# A nanobody at the surface of a YecA family protein

The target, a YecA family protein from an unclassified Novosphingobium: MSWISYQEWQREDPQNRPGISLADGYLAGAAVSLQVRTDDVWIAEILGVEVTNDGAPDELAGPRRELMSRLAEARSSLTTGQNTYVPTLDASADGEFDLSGWASGFLEATGSDLDMWLYHLAGSPECTLLGLLGTHAVGPMGDAGKAHIAAHEKRQDLEMLQARSWEFVPGLLQVLYDRKVELGDLGA

The starting nanobody: QVQLVESGGGLVQPGGSLRLSCAASGSIFFGLEMGWYRQAPGKQRELVAHIFIFDITNYADSVKGRFTISRDNAKNTVYLQMNSLKPEDTAVYYCNEGGLYISSSGGRRFEYYNSWGQGTQVTVSS

The predicted pose of the binder on its target:
Amino acid sequence: MSWISYQEWQREDPQNRPGISLADGYLAGAAVSLQVRTDDVWIAEILGVEVTNDGAPDELAGPRRELMSRLAEARSSLTTGQNTYVPTLDASADGEFDLSGWASGFLEATGSDLDMWLYHLAGSPECTLLGLLGTHAVGPMGDAGKAHIAAHEKRQDLEMLQARSWEFVPGLLQVLYDRKVELGDLGA
Amino acid sequence: QVQLVESGGGLVQPGGSLRLSCAASGSIFFGLEMGWYRQAPGKQRELVAHIFIFDITNYADSVKGRFTISRDNAKNTVYLQMNSLKPEDTAVYYCNEGGLYISSSGGRRFEYYNSWGQGTQVTVSS
Repeated sequence: MSWISYQEWQREDPQNRPGISLADGYLAGAAVSLQVRTDDVWIAEILGVEVTNDGAPDELAGPRRELMSRLAEARSSLTTGQNTYVPTLDASADGEFDLSGWASGFLEATGSDLDMWLYHLAGSPECTLLGLLGTHAVGPMGDAGKAHIAAHEKRQDLEMLQARSWEFVPGLLQVLYDRKVELGDLGA
Repeated sequence: QVQLVESGGGLVQPGGSLRLSCAASGSIFFGLEMGWYRQAPGKQRELVAHIFIFDITNYADSVKGRFTISRDNAKNTVYLQMNSLKPEDTAVYYCNEGGLYISSSGGRRFEYYNSWGQGTQVTVSS
């Protein structure tokens, strides 16, 4: 799997085209989402284009192929159940991993799933992990999460947990994927 | 570590209102998810409402429009405002905080911490 064509496309208009970490998070969301969407719809939203019967423009053929390949790779990792998914993360200034792009893309893809997940998973570790993931997102949700952590008397413990939260992404995705399959089997 | 103390329960007539409070003593570890659950005699404990650090709230269908969860971070307190109470709301109401930490020995192993209060009785009776 390669991001070369995608990154070239993204660099041409970086303010309007999602970086690779955000795109990867979006695709992971597509893989676990309860929403009924075709892969063409998921990919078209990342690329900022309409789904048409005329096919993709030639200049998008490379980026589209790479996104389709990554989505297939994410699903394969989750189907095998061997916990082999590896998120594509940006590096932070401190030499740590930056989850903000990935988390933002994931939550954007799974918007309507989030409320359903939080309700049905309430009182479970997965519900808490989704909340922690949300503290990384760019925007009001992430801002509120960071403010909560900054004001907490155990701030240093929460900041350490937040900094290491990328480590739980594969396990969380696996649980969400397994729930998706379970609900499909029950006719939900 | 975290101790949760519920208050505000009692006996009320149908159509009445109650406000439950859940005060956390000590520190709320993570503070990412807090909720209210209830258990009626002979039934399993069920989710009533919960709130996340982002003030995202969710409710059981049976209480939507009648109950409101909120929190006051300055007081480390979560509230459940219960309006238009019905006899089927009769139960012991429990406050819950769900927390998470990463085990230092395993690297990727998540340890779930779940704190429950002792409960407060709500009885809706004519």

The site is mostly helical. Target L118 and Y119 lie near a loop carrying A122 and G123, followed by a stretch from P125 to T135. Beyond lie M141, H148 and a patch around L161 and F168. Numbering runs sequentially along each chain, without an antibody scheme.

All structures and binding changes here are computed, not measured. Each mutant is made from the best design so far, the baseline, and compared with it.

## The CDR loops and their first contacts

At first pass, F54E with Y112F is predicted to hurt binding. In the baseline, CDR2's F54 lies against target G131, G134, T135, M141 and G145, while CDR3's Y112 hydrogen-bonds to the target's G123 backbone. The mutant replaces one ring with a charge and strips the other's hydroxyl. It cannot be placed reliably, so neither mutation can be singled out.

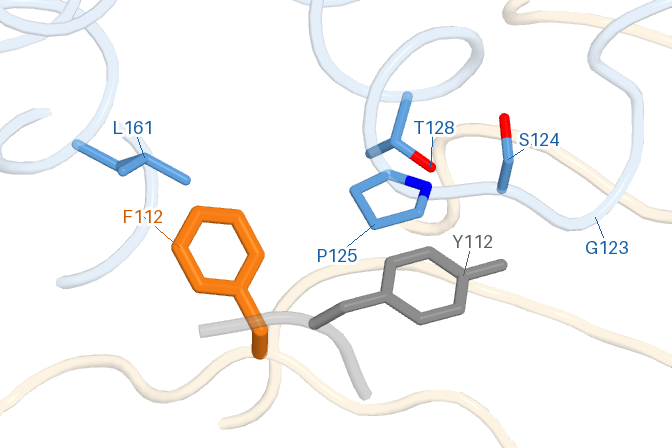
Y112F laid onto the baseline pose near target G123, S124 and P125, with the old side chain gray, the new one orange and target residues blue. The close-ups each come from a single predicted structure, whose polar contacts are dashed; some don't hold up in repeat predictions, and the text doesn't count them.

Against the baseline, Y101F with I102Y likely loses on predicted binding. In CDR3, Y101 only grazes target L161, while I102 rests against L161 and R164. A tyrosine might crowd that spot, but the mutant's pose is too uncertain to tell.

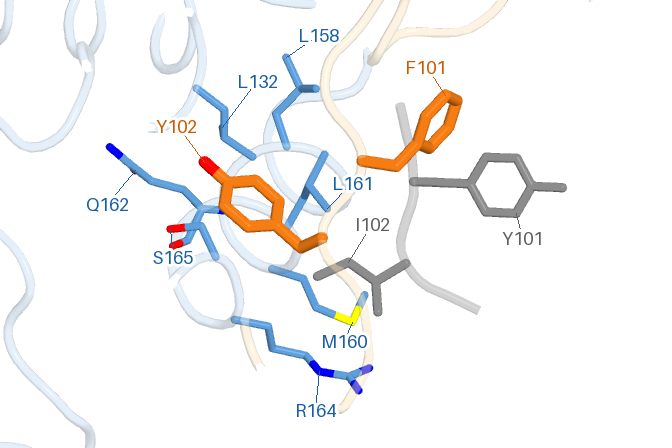
I102Y and Y101F laid onto the baseline pose near target L161 and R164.

Predicted affinity for the G26N, I28L, F29V and Y112R mutant goes down. Its CDR1 positions contribute glancing contacts and a backbone hydrogen bond to target H152. Arginine also removes the Y112 ring from beside target P125, though no dependable pose shows which change matters.

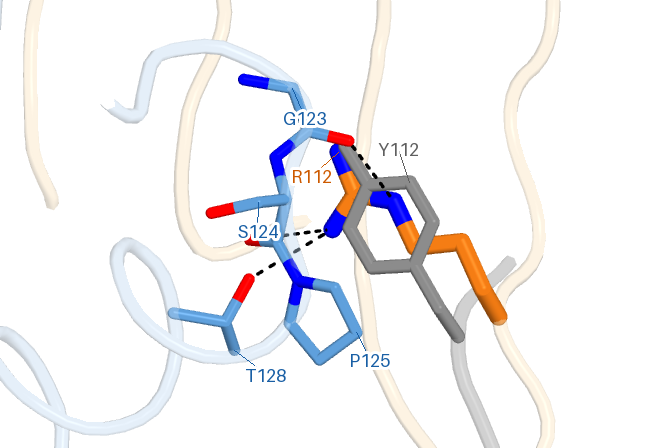
Y112R near target G123, S124 and P125.

For I53V, F54E, I56L and G98N together, the computed outcome is strongly positive for binding. In CDR2, V53 keeps target H148 but leaves G145, E54 stays against G131, G134 and M141, and L56 moves from L118 to M141. CDR3's N98 only brushes the target. Binder H50, F52 and L100 gain contacts with target L118, G131 and F168 respectively, suggesting that the loops settle better as a group. F54E has now appeared in both a loss and a gain, so context matters. These mutations all enter the baseline.

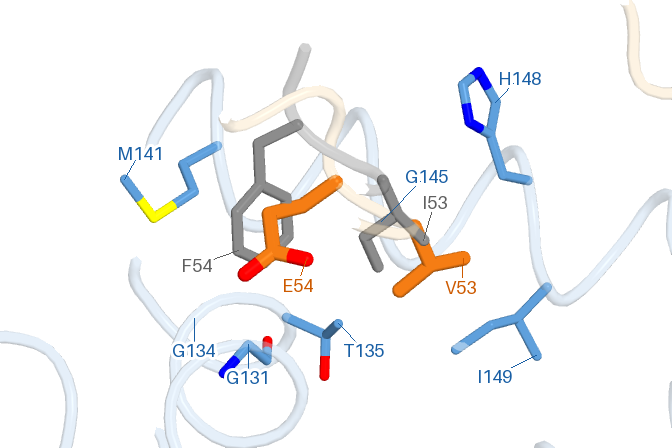
F54E and I53V near target G131, G134, M141 and H148.

## The CDR2 tip and the target's P125–F168 patch

The F29L, D55M, F110K and Y112F mutant is predicted to underperform the baseline by a wide margin. Binder F29 and D55 are peripheral, but F110 covers target L161, R164 and F168. Lysine would put a positive charge against greasy side chains and an arginine. That is a plausible cause, though the model finds no trustworthy pose.

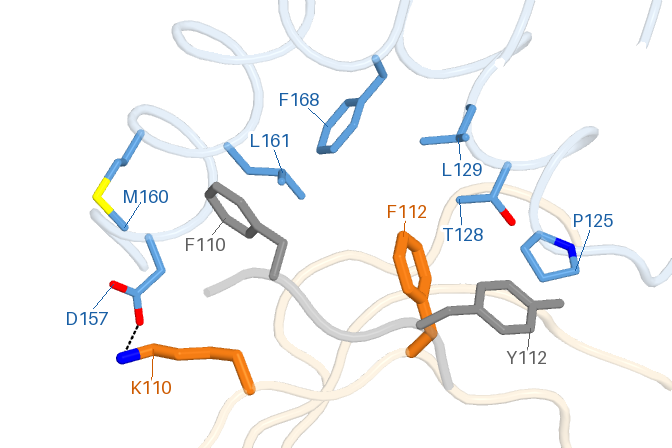
Y112F and F110K near target P125, L161 and F168.

F29S with E54W seems, in the model, to hurt binding badly. Binder position 29 is marginal before and after. W54 still reaches target G131 and M141 but loses G134. Glycines let a partner approach a helix closely, and tryptophan may be too bulky to lie well here.

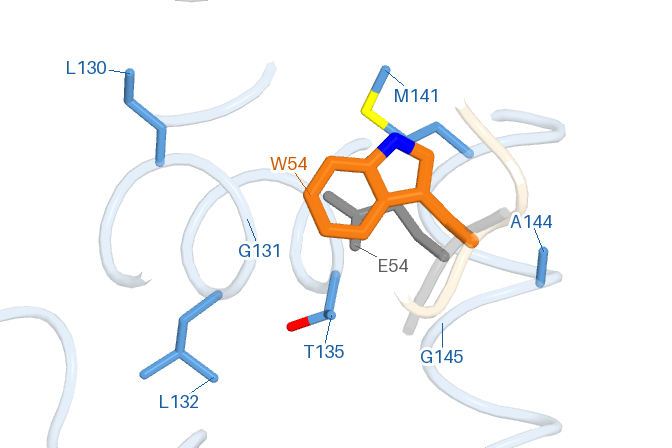
E54W near target G131, T135 and M141.

Against the baseline, F30Y, E54K, D55G and L56G together likely lose heavily on predicted binding. Binder F30 and D55 make only light contact. The other mutations reverse the charge at 54 and remove the leucine resting against target M141. Adjacent glycines could also loosen CDR2, but the pose is unresolved.

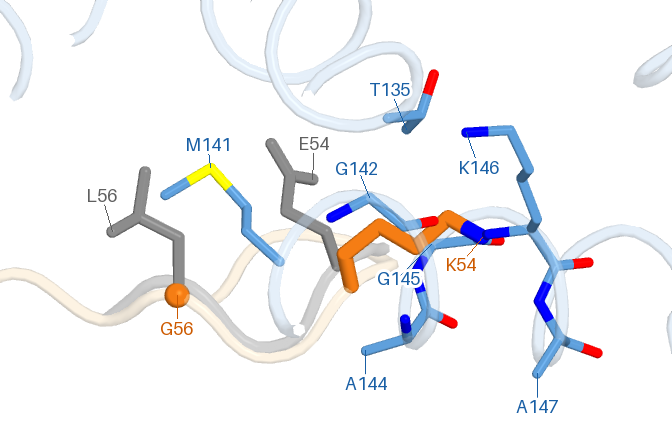
E54K and L56G laid onto the baseline pose near target T135 and M141.

Predicted affinity for the I28E and Y112F mutant goes up. E28 stays at the rim, near target E153 and K154. Binder Y112 has already lost its hydrogen bond in this baseline and lies against target S124 and P125, whereas F112 reaches P125, T128, L129 and F168. Dropping the hydroxyl plausibly suits this largely nonpolar patch, although Y112F also appears in earlier losers. Binder F30 and L32 pick up target I149 as well. Both mutations are carried forward.

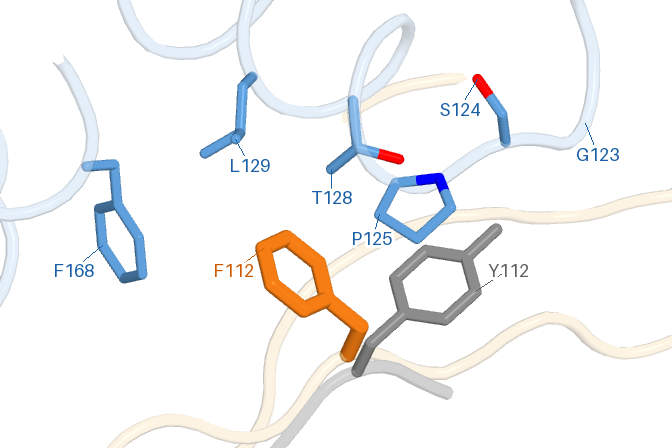
Y112F near target P125, T128, L129 and F168.

## Along the target's helices

For D55T, N58I, N98Q and I102K, the computed outcome is strongly negative for binding. Q98 gains hydrogen bonds to target G123, S124 and T128, and K102 forms a salt bridge with D157. However, K102 gives up target M160, and I58 trades a hydrogen bond to the D115 backbone for contact with L118 and Y119. T55 stays peripheral. New polar contacts must pay for displacing water, which may be why they bring no net benefit here.

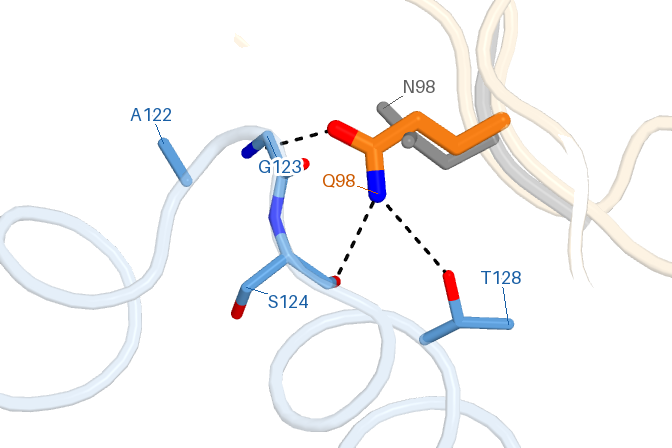
N98Q near target G123, S124 and T128.

The L56I and I102L mutant's predicted binding parallels the baseline. I56 keeps target M141, and L102 keeps M160 while losing D157. Swapping between similarly sized aliphatic side chains appears tolerated, and the baseline stands.

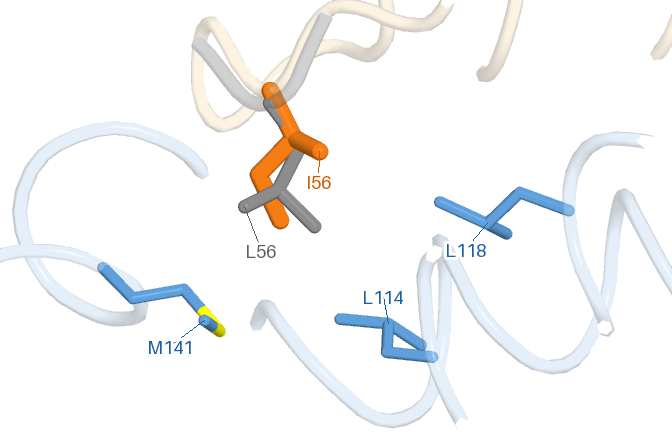
L56I near target L114, L118 and M141.

The combination of L32W, E54Y, N58D and R108P is predicted to hurt binding severely. In the baseline, CDR1's L32 nestles against target T128, L132 and I149, E54 hydrogen-bonds to the T135 backbone, and CDR3's R108 pairs with D157 and bonds to R164 through its backbone. Larger rings may not fit, proline has no backbone NH to donate, and D58 puts an acid near target D115. With no reliable pose, these remain guesses.

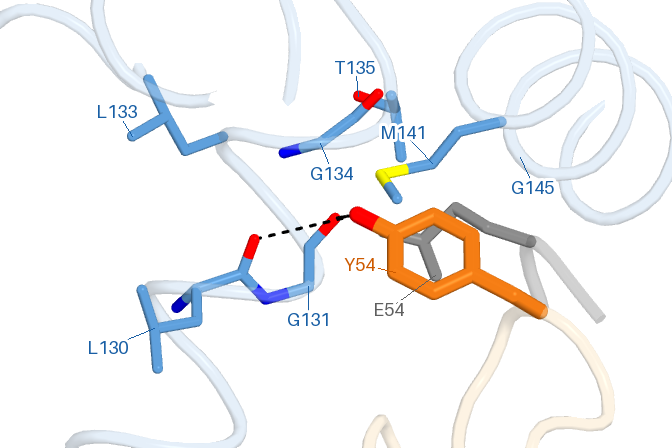
E54Y near target G131, G134, T135 and M141.

Against the baseline, E28G, F52I, N58Q and R108L likely lose by a lot on predicted binding. I52 keeps target L118 and C127 but no longer reaches G131. L108 lies against target D157 and M160 without arginine's polar bonds. Although Q58 retains the bond to target D115 and G28 gains one to E153, the pose shifts and binder F30 loses contacts. The F52 ring may help seat CDR2, but it is not tested alone.

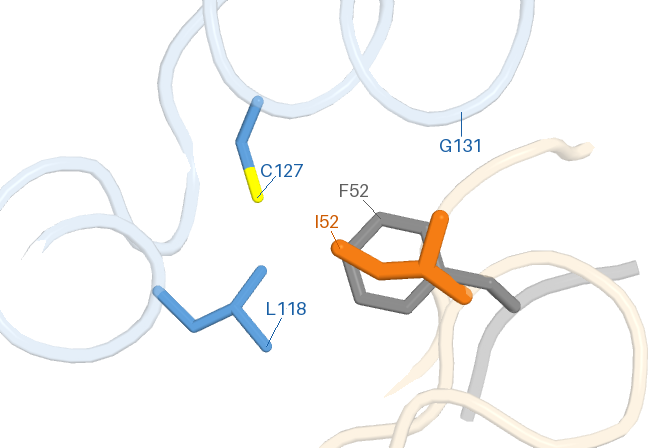
F52I near target L118, C127 and G131.

## Around target H148 and the CDR3 contacts

Predicted affinity for the V53S and F112I mutant goes down sharply. Binder V53 lies against target G145, H148 and I149, and F112 spans the patch from P125 to F168. Both side chains shrink, and isoleucine may not cover what a flat ring does. The model cannot settle on a pose.

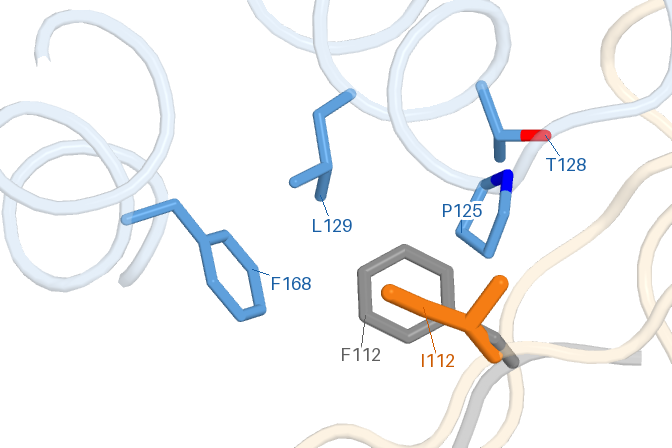
F112I near target P125, L129 and F168.

For G99H with R108H, the computed outcome is flat for binding. H99 only skims target R155. H108 loses the salt bridge to target D157 but touches M160 and keeps the backbone bond to R164, while binder F30 shifts toward target H148 and H152. The salt bridge therefore looks dispensable. The baseline is unchanged.

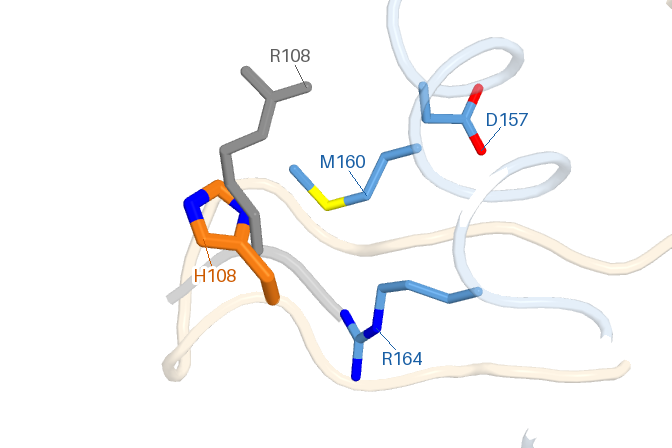
R108H near target D157, M160 and R164.

The V53D and E54S mutant is predicted to outperform the baseline. D53 gives up target G145 and I149 but hydrogen-bonds to H148, now through its side chain. S54 keeps G134, T135 and M141, losing G131 and the bond to T135. Binder E33 also gains a hydrogen bond to target T128. Aspartate is a good partner for histidine, and serine may sit easily against the helix, but their contributions cannot be separated. Both join the baseline.

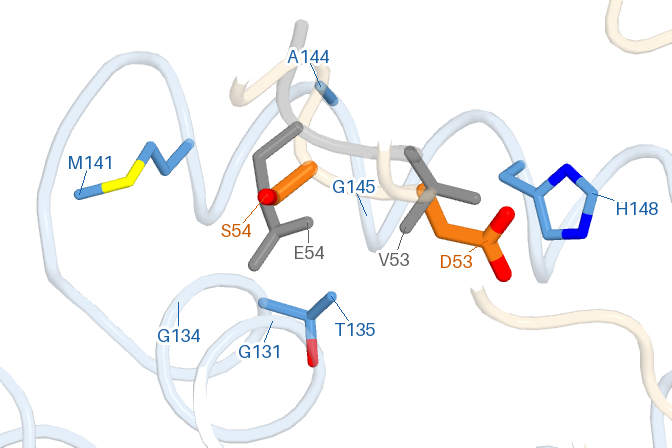
E54S and V53D near target G134, T135, M141 and H148.

D55S with Y59R seems to hurt predicted binding greatly. S55 loosens the contact with target A144, and R59 loses tyrosine's faint touch on Y119. Binder S54 and N58 lose target T135 and L118 respectively, while other contacts form in CDR3. These modest changes do not explain so large a drop.

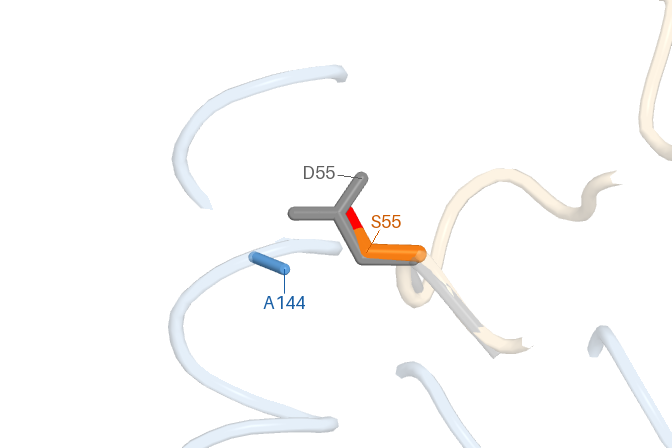
D55S near target A144.

## The whole interface

The best design carries I28E, I53D, F54S, I56L, G98N and Y112F. It is predicted to bind far better than the start, with a confidently modelled interface.

Its sequence: QVQLVESGGGLVQPGGSLRLSCAASGSEFFGLEMGWYRQAPGKQRELVAHIFDSDLTNYADSVKGRFTISRDNAKNTVYLQMNSLKPEDTAVYYCNENGLYISSSGGRRFEFYNSWGQGTQVTVSS

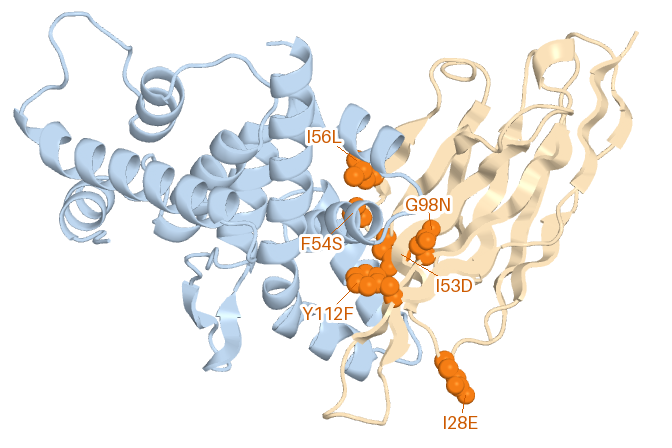
The final complex, with the target pale blue, the binder pale orange and side chains that differ from the start as orange spheres.

The predictions favor nonpolar coverage of two target regions. Around L118 and M141, the binder uses an aromatic F52 and leucine or isoleucine at 56. Across P125, L129, M160, L161 and F168, it uses phenylalanines at 110 and 112, with aliphatic residues at 100 and 102. Binder F30, L32 and framework L47 extend that coverage, and Y37 and E33 hydrogen-bond to target G123 and T128.

At the CDR2 tip, the favored combination is an aspartate at 53 facing target H148, a small polar residue at 54, and the original D55. The predictions argue against large rings or lysine at 54, lysine at 102 or 110, and shrinking F52 or F112, although each of those changes comes bundled with others. They favor keeping the nonpolar fit over trading it for extra hydrogen bonds or salt bridges.